Mutating a minibinder against a Salinibacter ruber protein

The target is a restriction endonuclease domain-containing protein from Salinibacter ruber.

Target sequence: MPTTARAADHQERWHEIISDPGLRELPYTVETNHRGQIVLSPRKNRHSVVQEQIQGLLDEHAPDGLQPTEFAIATAGGVKVADVIWMSPGRWEHMQETGDPSTLAPEICVEVMPESNDWESND

Starting binder sequence: MPSVPPSKIRFLLLGNGESAAQLRRRRERIVRAIERALGVEVESPEPSDEDVDRFLAQLLRLQ

The two are predicted to dock like this:
Amino acid sequence: MPTTARAADHQERWHEIISDPGLRELPYTVETNHRGQIVLSPRKNRHSVVQEQIQGLLDEHAPDGLQPTEFAIATAGGVKVADVIWMSPGRWEHMQETGDPSTLAPEICVEVMPESNDWESND
Amino acid sequence: MPSVPPSKIRFLLLGNGESAAQLRRRRERIVRAIERALGVEVESPEPSDEDVDRFLAQLLRLQ
Repeated sequence: MPTTARAADHQERWHEIISDPGLRELPYTVETNHRGQIVLSPRKNRHSVVQEQIQGLLDEHAPDGLQPTEFAIATAGGVKVADVIWMSPGRWEHMQETGDPSTLAPEICVEVMPESNDWESND
Repeated sequence: MPSVPPSKIRFLLLGNGESAAQLRRRRERIVRAIERALGVEVESPEPSDEDVDRFLAQLLRLQ
């Protein structure tokens, strides 16, 4: 286990980060790691289109819930941003009681995985 | 090549409540629908230990 902060501490760190309007305007998804450090992931147009298509399929096949994209969750390992989620209305109600970002996970998380992460020719 | 389109999607069922149980019954249909519509591979594994640490710890507190 990492020796760093709990989910509530990551909520506080997140509020510091999102208060910086410069970060919100960047074409990057913002997350934090277990030490509260900012992690940036570039967004691609195709990735966004795939997210919207998955959102629509979730709405078609599980219409009794909500399916936002780019949904932030505060975890013990930092604030993680899921590409697409599905959550029941009851779960969303409870999530709102845990803070922003929620420390309660949705029922479904969907991640769009890049085939390659050779943006910088790494492993 | 600087960019490669996604070749797979991870579909993670992280909840253990009543709505999660409902979705298990629809899981195969949803995964197939995504694969058909998008022409990509969908993985729906059991959550990893890392996934559990990131997401499920808070969920277990509400059980």

All structures and binding outcomes described here are computed predictions, not measurements.

The first mutant carries L23M, R26L, I34V and R54Q in the binder's two helices, and is predicted to bind worse than the starting design. In that design L23 has no stable contact, I34 rests on target L57, and R26 and R54 form salt bridges with target D64 and E111. The mutant cannot be docked reliably. Neutralizing both arginines may be the cost, though no mutation is tested separately. The starting design remains the incumbent, the best so far.

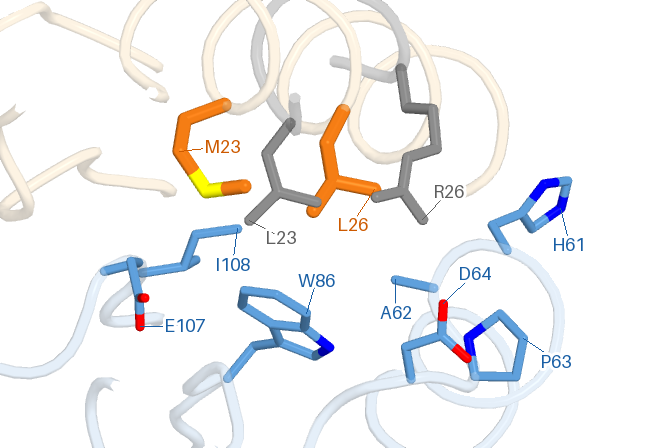
R26L and L23M near target H61, D64, W86 and I108, with old side chains in gray, new ones in orange and target residues in blue. Each close-up shows one of several predicted models, with close polar atoms joined by dashes; a bond that most other predictions lack is treated as absent in the text.

For I9Y, in the binder's strand, the predicted effect is negative. The isoleucine lies against I54 in a target helix, whereas tyrosine leaves the binding mode uncertain. A bulky ring with a polar hydroxyl probably fits poorly where a compact, branched hydrocarbon sits.

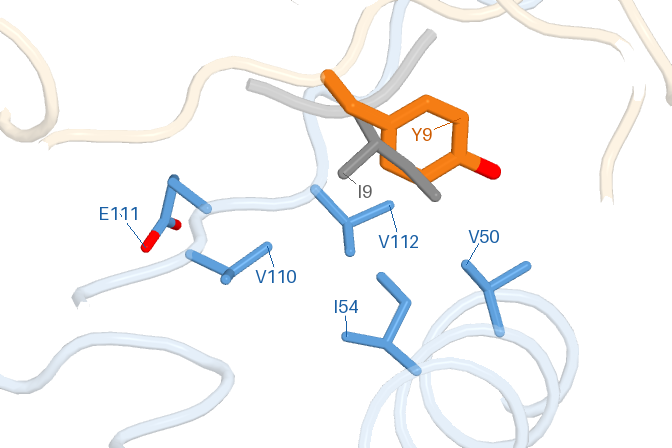
I9Y with target V50, I54, V110 and V112.

Combining P6V, L12V, L23M and R61E gives a mutant predicted to bind far better. Binder residues 6, 23 and 61 previously make no lasting contact. Now M23 nestles against target A62, W86 and I108, V6 grazes target M113 through E115, and E61 brushes target A76. V12 keeps the backbone hydrogen bond to target C109, and valine's branching suits a strand. Flexible methionine on a hydrophobic patch is a plausible contributor, but the credit belongs to the set, which becomes the incumbent.

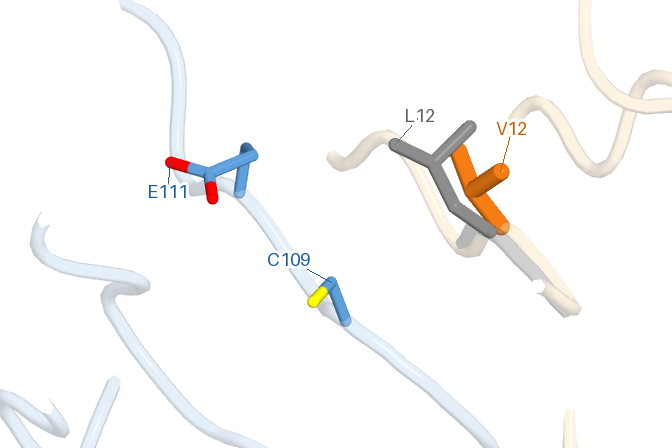
L12V with target C109 and E111.

V6T, S7R, V12K and A33R together have a strongly negative predicted effect. In the incumbent, V6 lightly touches target M113 through E115, S7 hydrogen-bonds to the backbone of target M113, V12 pairs with target C109, and A33 sits against target H61. No dependable placement emerges for the mutant. Three long, positive side chains arrive at once, and any of them might disturb the fit.

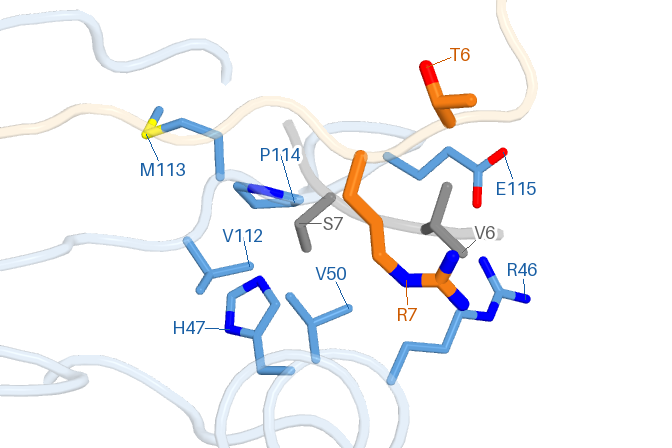
S7R and V6T near target R46, V50, M113 and E115.

With P5G, S7R and K8F, the binder is predicted to bind much worse. Originally P5 leans on target R46, while S7 and K8 both bond to target M113. The mutant docks differently: G5 pairs with target M113, R7 pairs with target E111, and F8 lies on target I108 and V110. The strand appears to have slipped along its partner, perhaps because the new phenylalanine competes for the site used by binder F11.

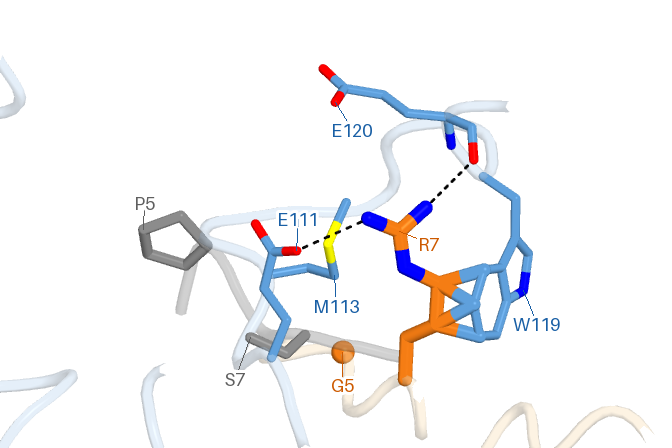
S7R and P5G near target E111, M113 and W119, with the old binder superimposed on the new pose.

P5G alone is predicted to bind better. Proline's contact with target R46 gives way to a backbone hydrogen bond between glycine and target E115. Glycine has the amide hydrogen that proline lacks and far more freedom to turn, which may let the binder's loop extend the pairing between the chains. This mutant becomes the incumbent.

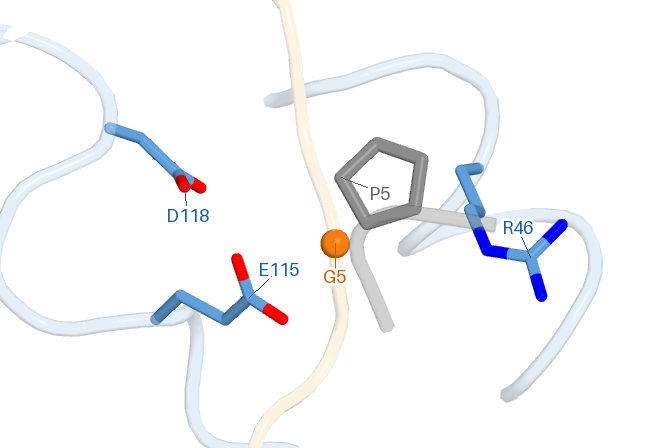
P5G with target R46, E115 and D118.

The predicted effect of L60S, in the binder's second helix, is strongly negative. Neither leucine nor serine holds a contact here, yet the binder shifts. Its F11 leaves target L58, its L13 leaves target I108, and its S19 loses a hydrogen bond to target E107. The damage seems indirect, and the contacts at position 60 do not explain it.

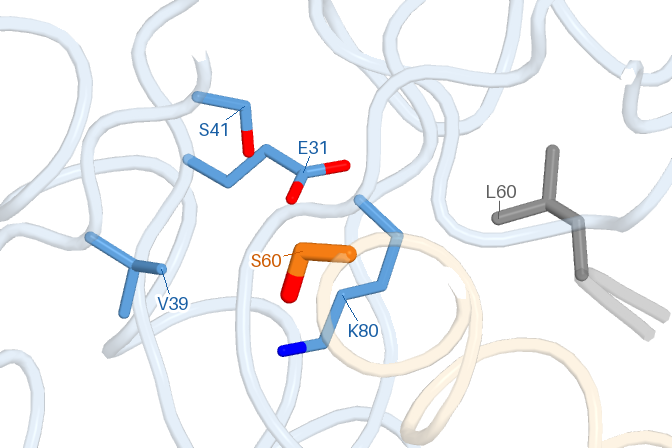
L60S near target E31, V39, S41 and K80, with the old binder overlaid on the new pose.

D49E, in the same helix, is also predicted to bind far worse, although it adds only a methylene and neither residue engages the target. The binder again moves: L14 trades its packing on target C109 for target E107, and the contacts of F11 with target L58 and S19 with target E107 disappear. Aspartate may stabilize the start of this helix better than glutamate, but that is conjecture.

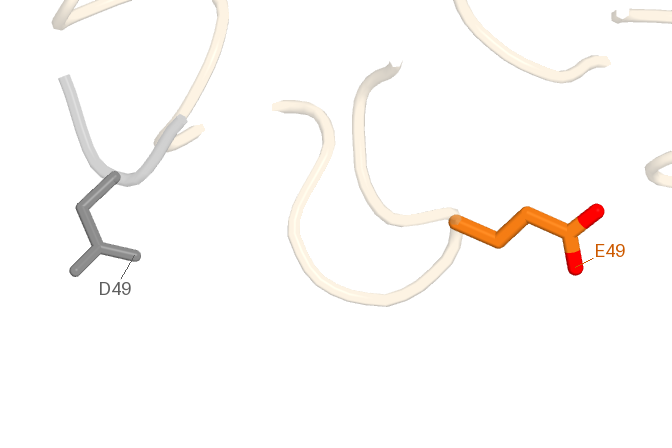
D49E with the old binder overlaid on the new pose, and no target residue close enough to show.

A mutant with M23I, A57K, Q58S and L62I is predicted to bind worse. I23 covers target W86 and I108 just as methionine does. K57 loses alanine's faint contact with target T75, S58 meets target A76 where glutamine skims target T103 and L104, and binder residue 62 stays free of the target. The binder shifts, and these modest contact changes point to no single cause.

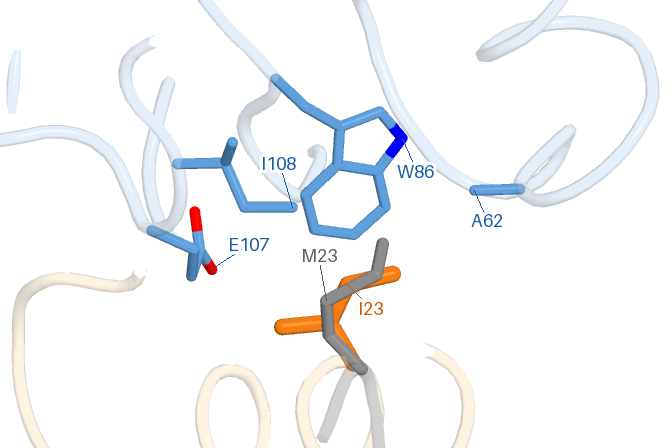
M23I with target A62, W86, E107 and I108.

For L13A, A37E and D53E, the predicted effect is large and negative. L13 in the strand presses on target I108, while alanine only just reaches target E107 and I108. E37 still meets target L57, but brings a charge to a hydrophobic neighbor, and E53 drops a weak contact with target T75. The displaced binder gains R26 packing on target W86, but F11, L14 and S19 lose contacts with target L58, C109 and E107, respectively. Poorer hydrophobic packing is a likely contributor.

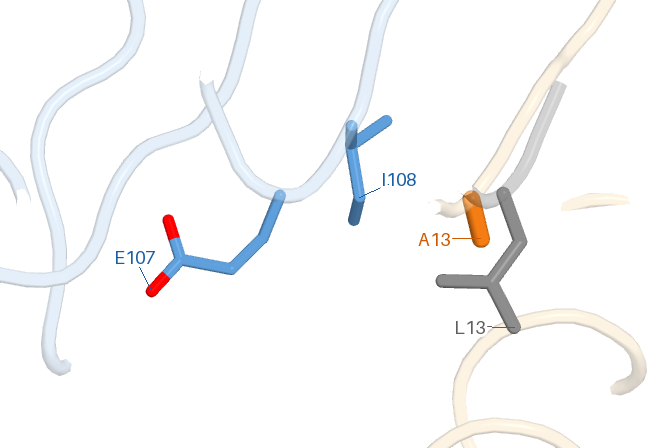
L13A with target E107 and I108.

I9R, R10Y, A37M and A57W yield a mutant predicted to bind much worse. In the incumbent, I9 contacts target I54, R10 pairs with target E111 and lies across target M113, and the two alanines sit by target L57 and T75. The mutant finds no convincing position. A charge facing target I54 is a natural suspect, although the other three mutations also change side-chain shape considerably.

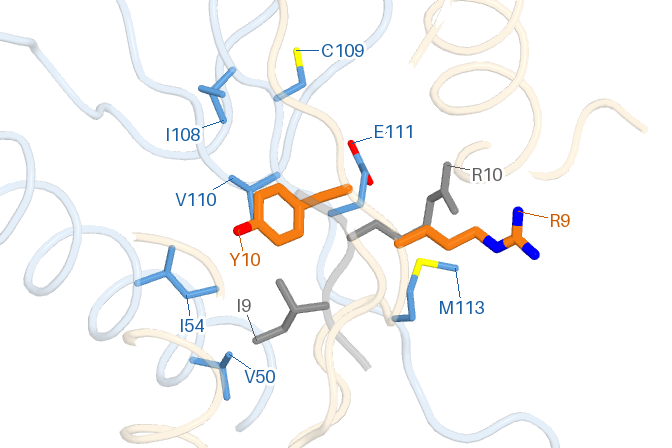
R10Y and I9R near target I54, V110, E111 and M113, with the mutant superimposed on the incumbent's pose.

The predicted effect of S7N, R10E, R29I and A57V is strongly negative. N7 keeps the backbone pairing with target M113 and touches target E115, but lacks serine's additional bonds to the backbone of target M113 and P114. Binder residues 10, 29 and 57 keep their contacts. Elsewhere V6 gains target V50 and A33 loses target H61. These changes explain little, but R10E puts a negative charge close to target E111, so repulsion may contribute.

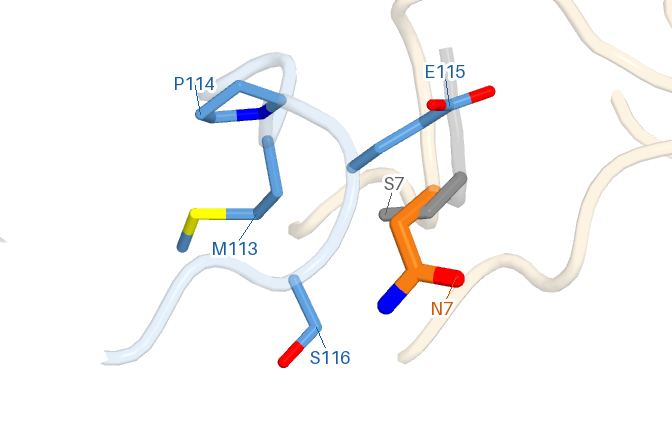
S7N with target M113, P114, E115 and S116.

L56M is predicted to bind about as well as the incumbent. Leucine, in the second helix, only skims target T75 and A105, while methionine settles against target C109. Exchanging similarly sized hydrophobic residues appears tolerable here, but the new contact brings no predicted gain, and the incumbent stays.

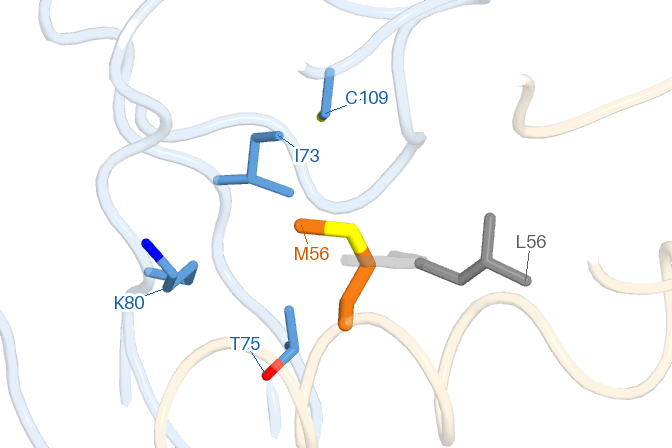
L56M near target I73, T75, K80 and C109, with the old binder overlaid on the new pose.

With I9L, R10I, R26Y and L56V, the mutant is predicted to bind far worse. The original residues supply I9 packing on target I54, R10 contacts with target E111 and M113, R26 contacts with target A62 and D64, and light L56 contacts with target T75 and A105. The mutant's placement is unresolved. Tyrosine cannot replace the salt bridge to target D64, and leucine alters the shape facing target I54, but their effects cannot be separated.

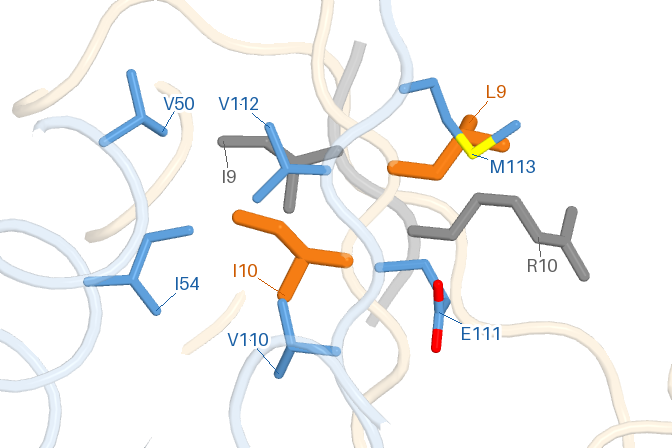
I9L and R10I near target I54, V110, E111 and M113, with the mutant superimposed on the incumbent's pose.

L38K by itself has a strongly negative predicted effect. Leucine, at the end of the binder's first helix, rests on target Q53 and I54, and with lysine no reliable complex is found. This part of the target helix probably needs hydrophobic cover, and a lysine would have to shed water with no acidic partner among those residues.

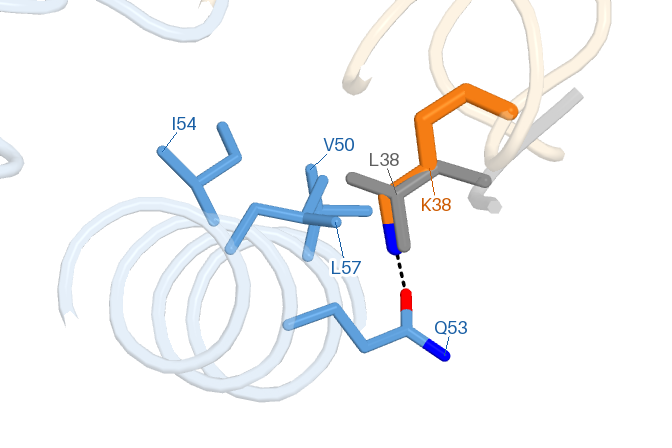
L38K with target V50, Q53, I54 and L57.

The combination of S3A, S7R and L60S is predicted to bind better. A3 brushes target V50, where serine has no regular contact. R7 gives up serine's extra hydrogen bonds but retains backbone pairing with target M113, and lies along target M113 and E115, an acidic neighbor suited to arginine. S60 now hydrogen-bonds to target E31, which leucine's side chain cannot do. Binder L14 also gains target A105, and L59 gains target A82 and E111. Since L60S alone is unfavorable, and S7R appears in two unfavorable combinations, context evidently matters. All three mutations enter the incumbent.

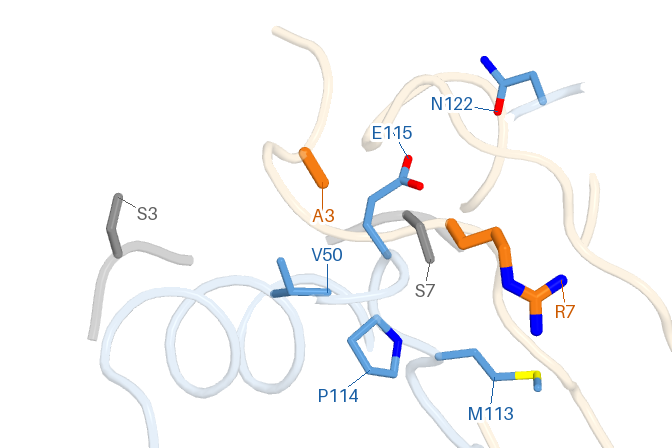
S7R and S3A near target V50, M113, P114 and E115.

V4A, E28R and D49E are together predicted to bind much worse. The backbone of binder V4 hydrogen-bonds to target R46, which A4 hardly reaches. Binder residues 28 and 49 stay out of contact. L14 moves from target A105 and C109 toward target E107, and binder N16 loses its backbone bond to target R91. The L14 change echoes D49E alone, so that mutation may again be involved.

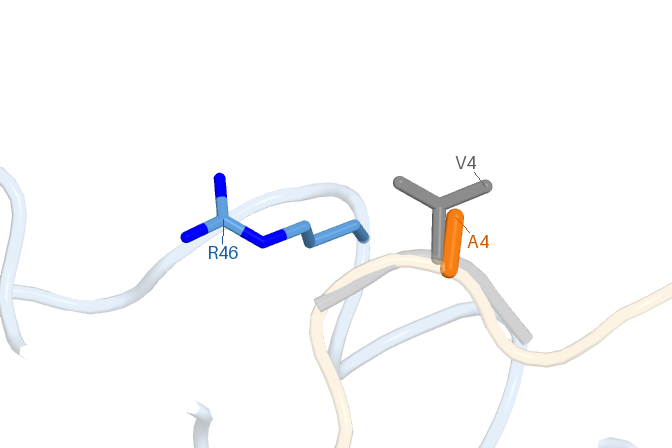
V4A with target R46.

For K8R, R10L and F11Q, all in the strand, the predicted effect is again strongly negative. K8 and R10 pair with target M113 and E111, and both side chains lie on that methionine. F11 bridges target L58, I108 and V110. The mutant has no well-defined binding mode. Replacing this aromatic ring with a polar amide is the most plausible cause, though it is not isolated.

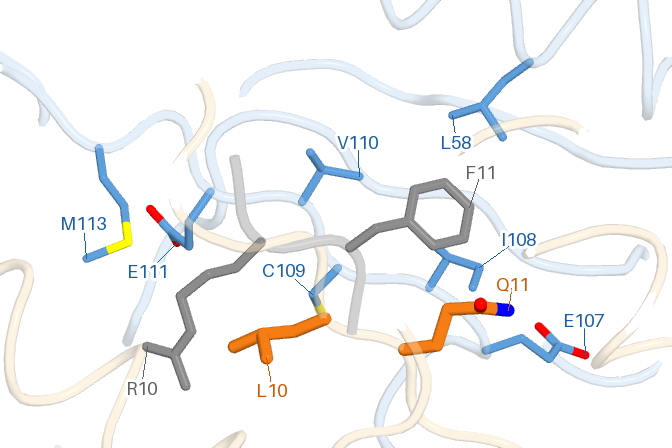
F11Q and R10L near target L58, I108, V110 and M113, with the mutant superimposed on the incumbent's pose.

L13A on its own is predicted to bind far worse. Firm packing on target I108 dwindles to a glancing touch on target E107 and I108. Binder F11, L14 and L59 also lose target L58, A105 and A82, respectively. Leucine's bulk thus seems to seat the surrounding interface, consistent with the earlier combination containing L13A.

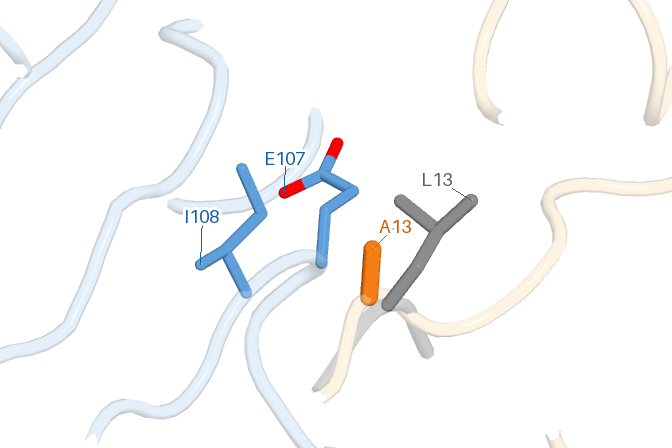
L13A beside target E107 and I108.

The best design overall is the incumbent carrying S3A, P5G, P6V, S7R, L12V, L23M, L60S and R61E. Its modelled interface is confident, and it is predicted to bind far better than the starting design.

Final binder sequence: MPAVGVRKIRFVLLGNGESAAQMRRRRERIVRAIERALGVEVESPEPSDEDVDRFLAQLSELQ

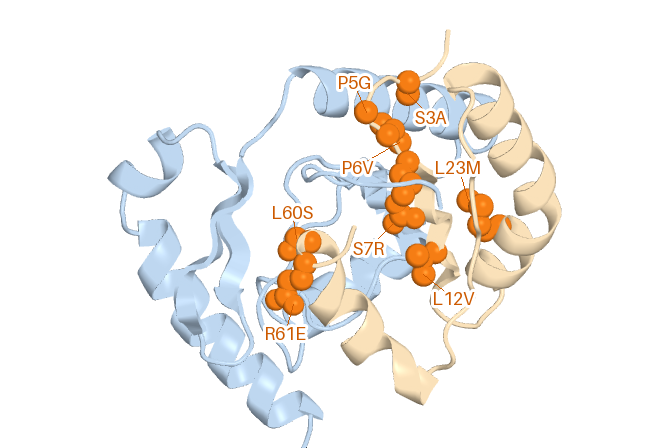
The final complex, with the target in pale blue, the binder in pale orange and side chains that differ from the start as orange spheres.

The predictions favor a binder strand that pairs with the target's strand, with binder positions 7, 8, 10, 12 and 14 making backbone hydrogen bonds along target E107 to M113. Glycine at binder position 5 extends this pairing to target E115. The intervening side chains are best kept hydrophobic and closely fitted: isoleucine at 9 against target I54, phenylalanine at 11 against target L58, I108 and V110, and leucine at 13 against target I108.

The binder's first helix adds hydrophobic cover, with M23 on target W86 and I108, and I30, I34 and L38 along target Q53 to H61. In the second helix, position 56 accepts leucine or methionine, and L59 meets target A82 and E111. The favored design also has complementary polar pairs, though their individual worth is less certain: binder S19 with target E107, R26 with target D64, E61 with target K80, and S60, in the company of A3 and R7, with target E31.

The predictions argue most directly against tyrosine at binder position 9, alanine at 13, lysine at 38 and glutamate at 49, even though position 49 lies away from the target. More tentatively, they disfavor an aromatic residue at 8, a polar one at 11, and removing the arginines at 10 and 26.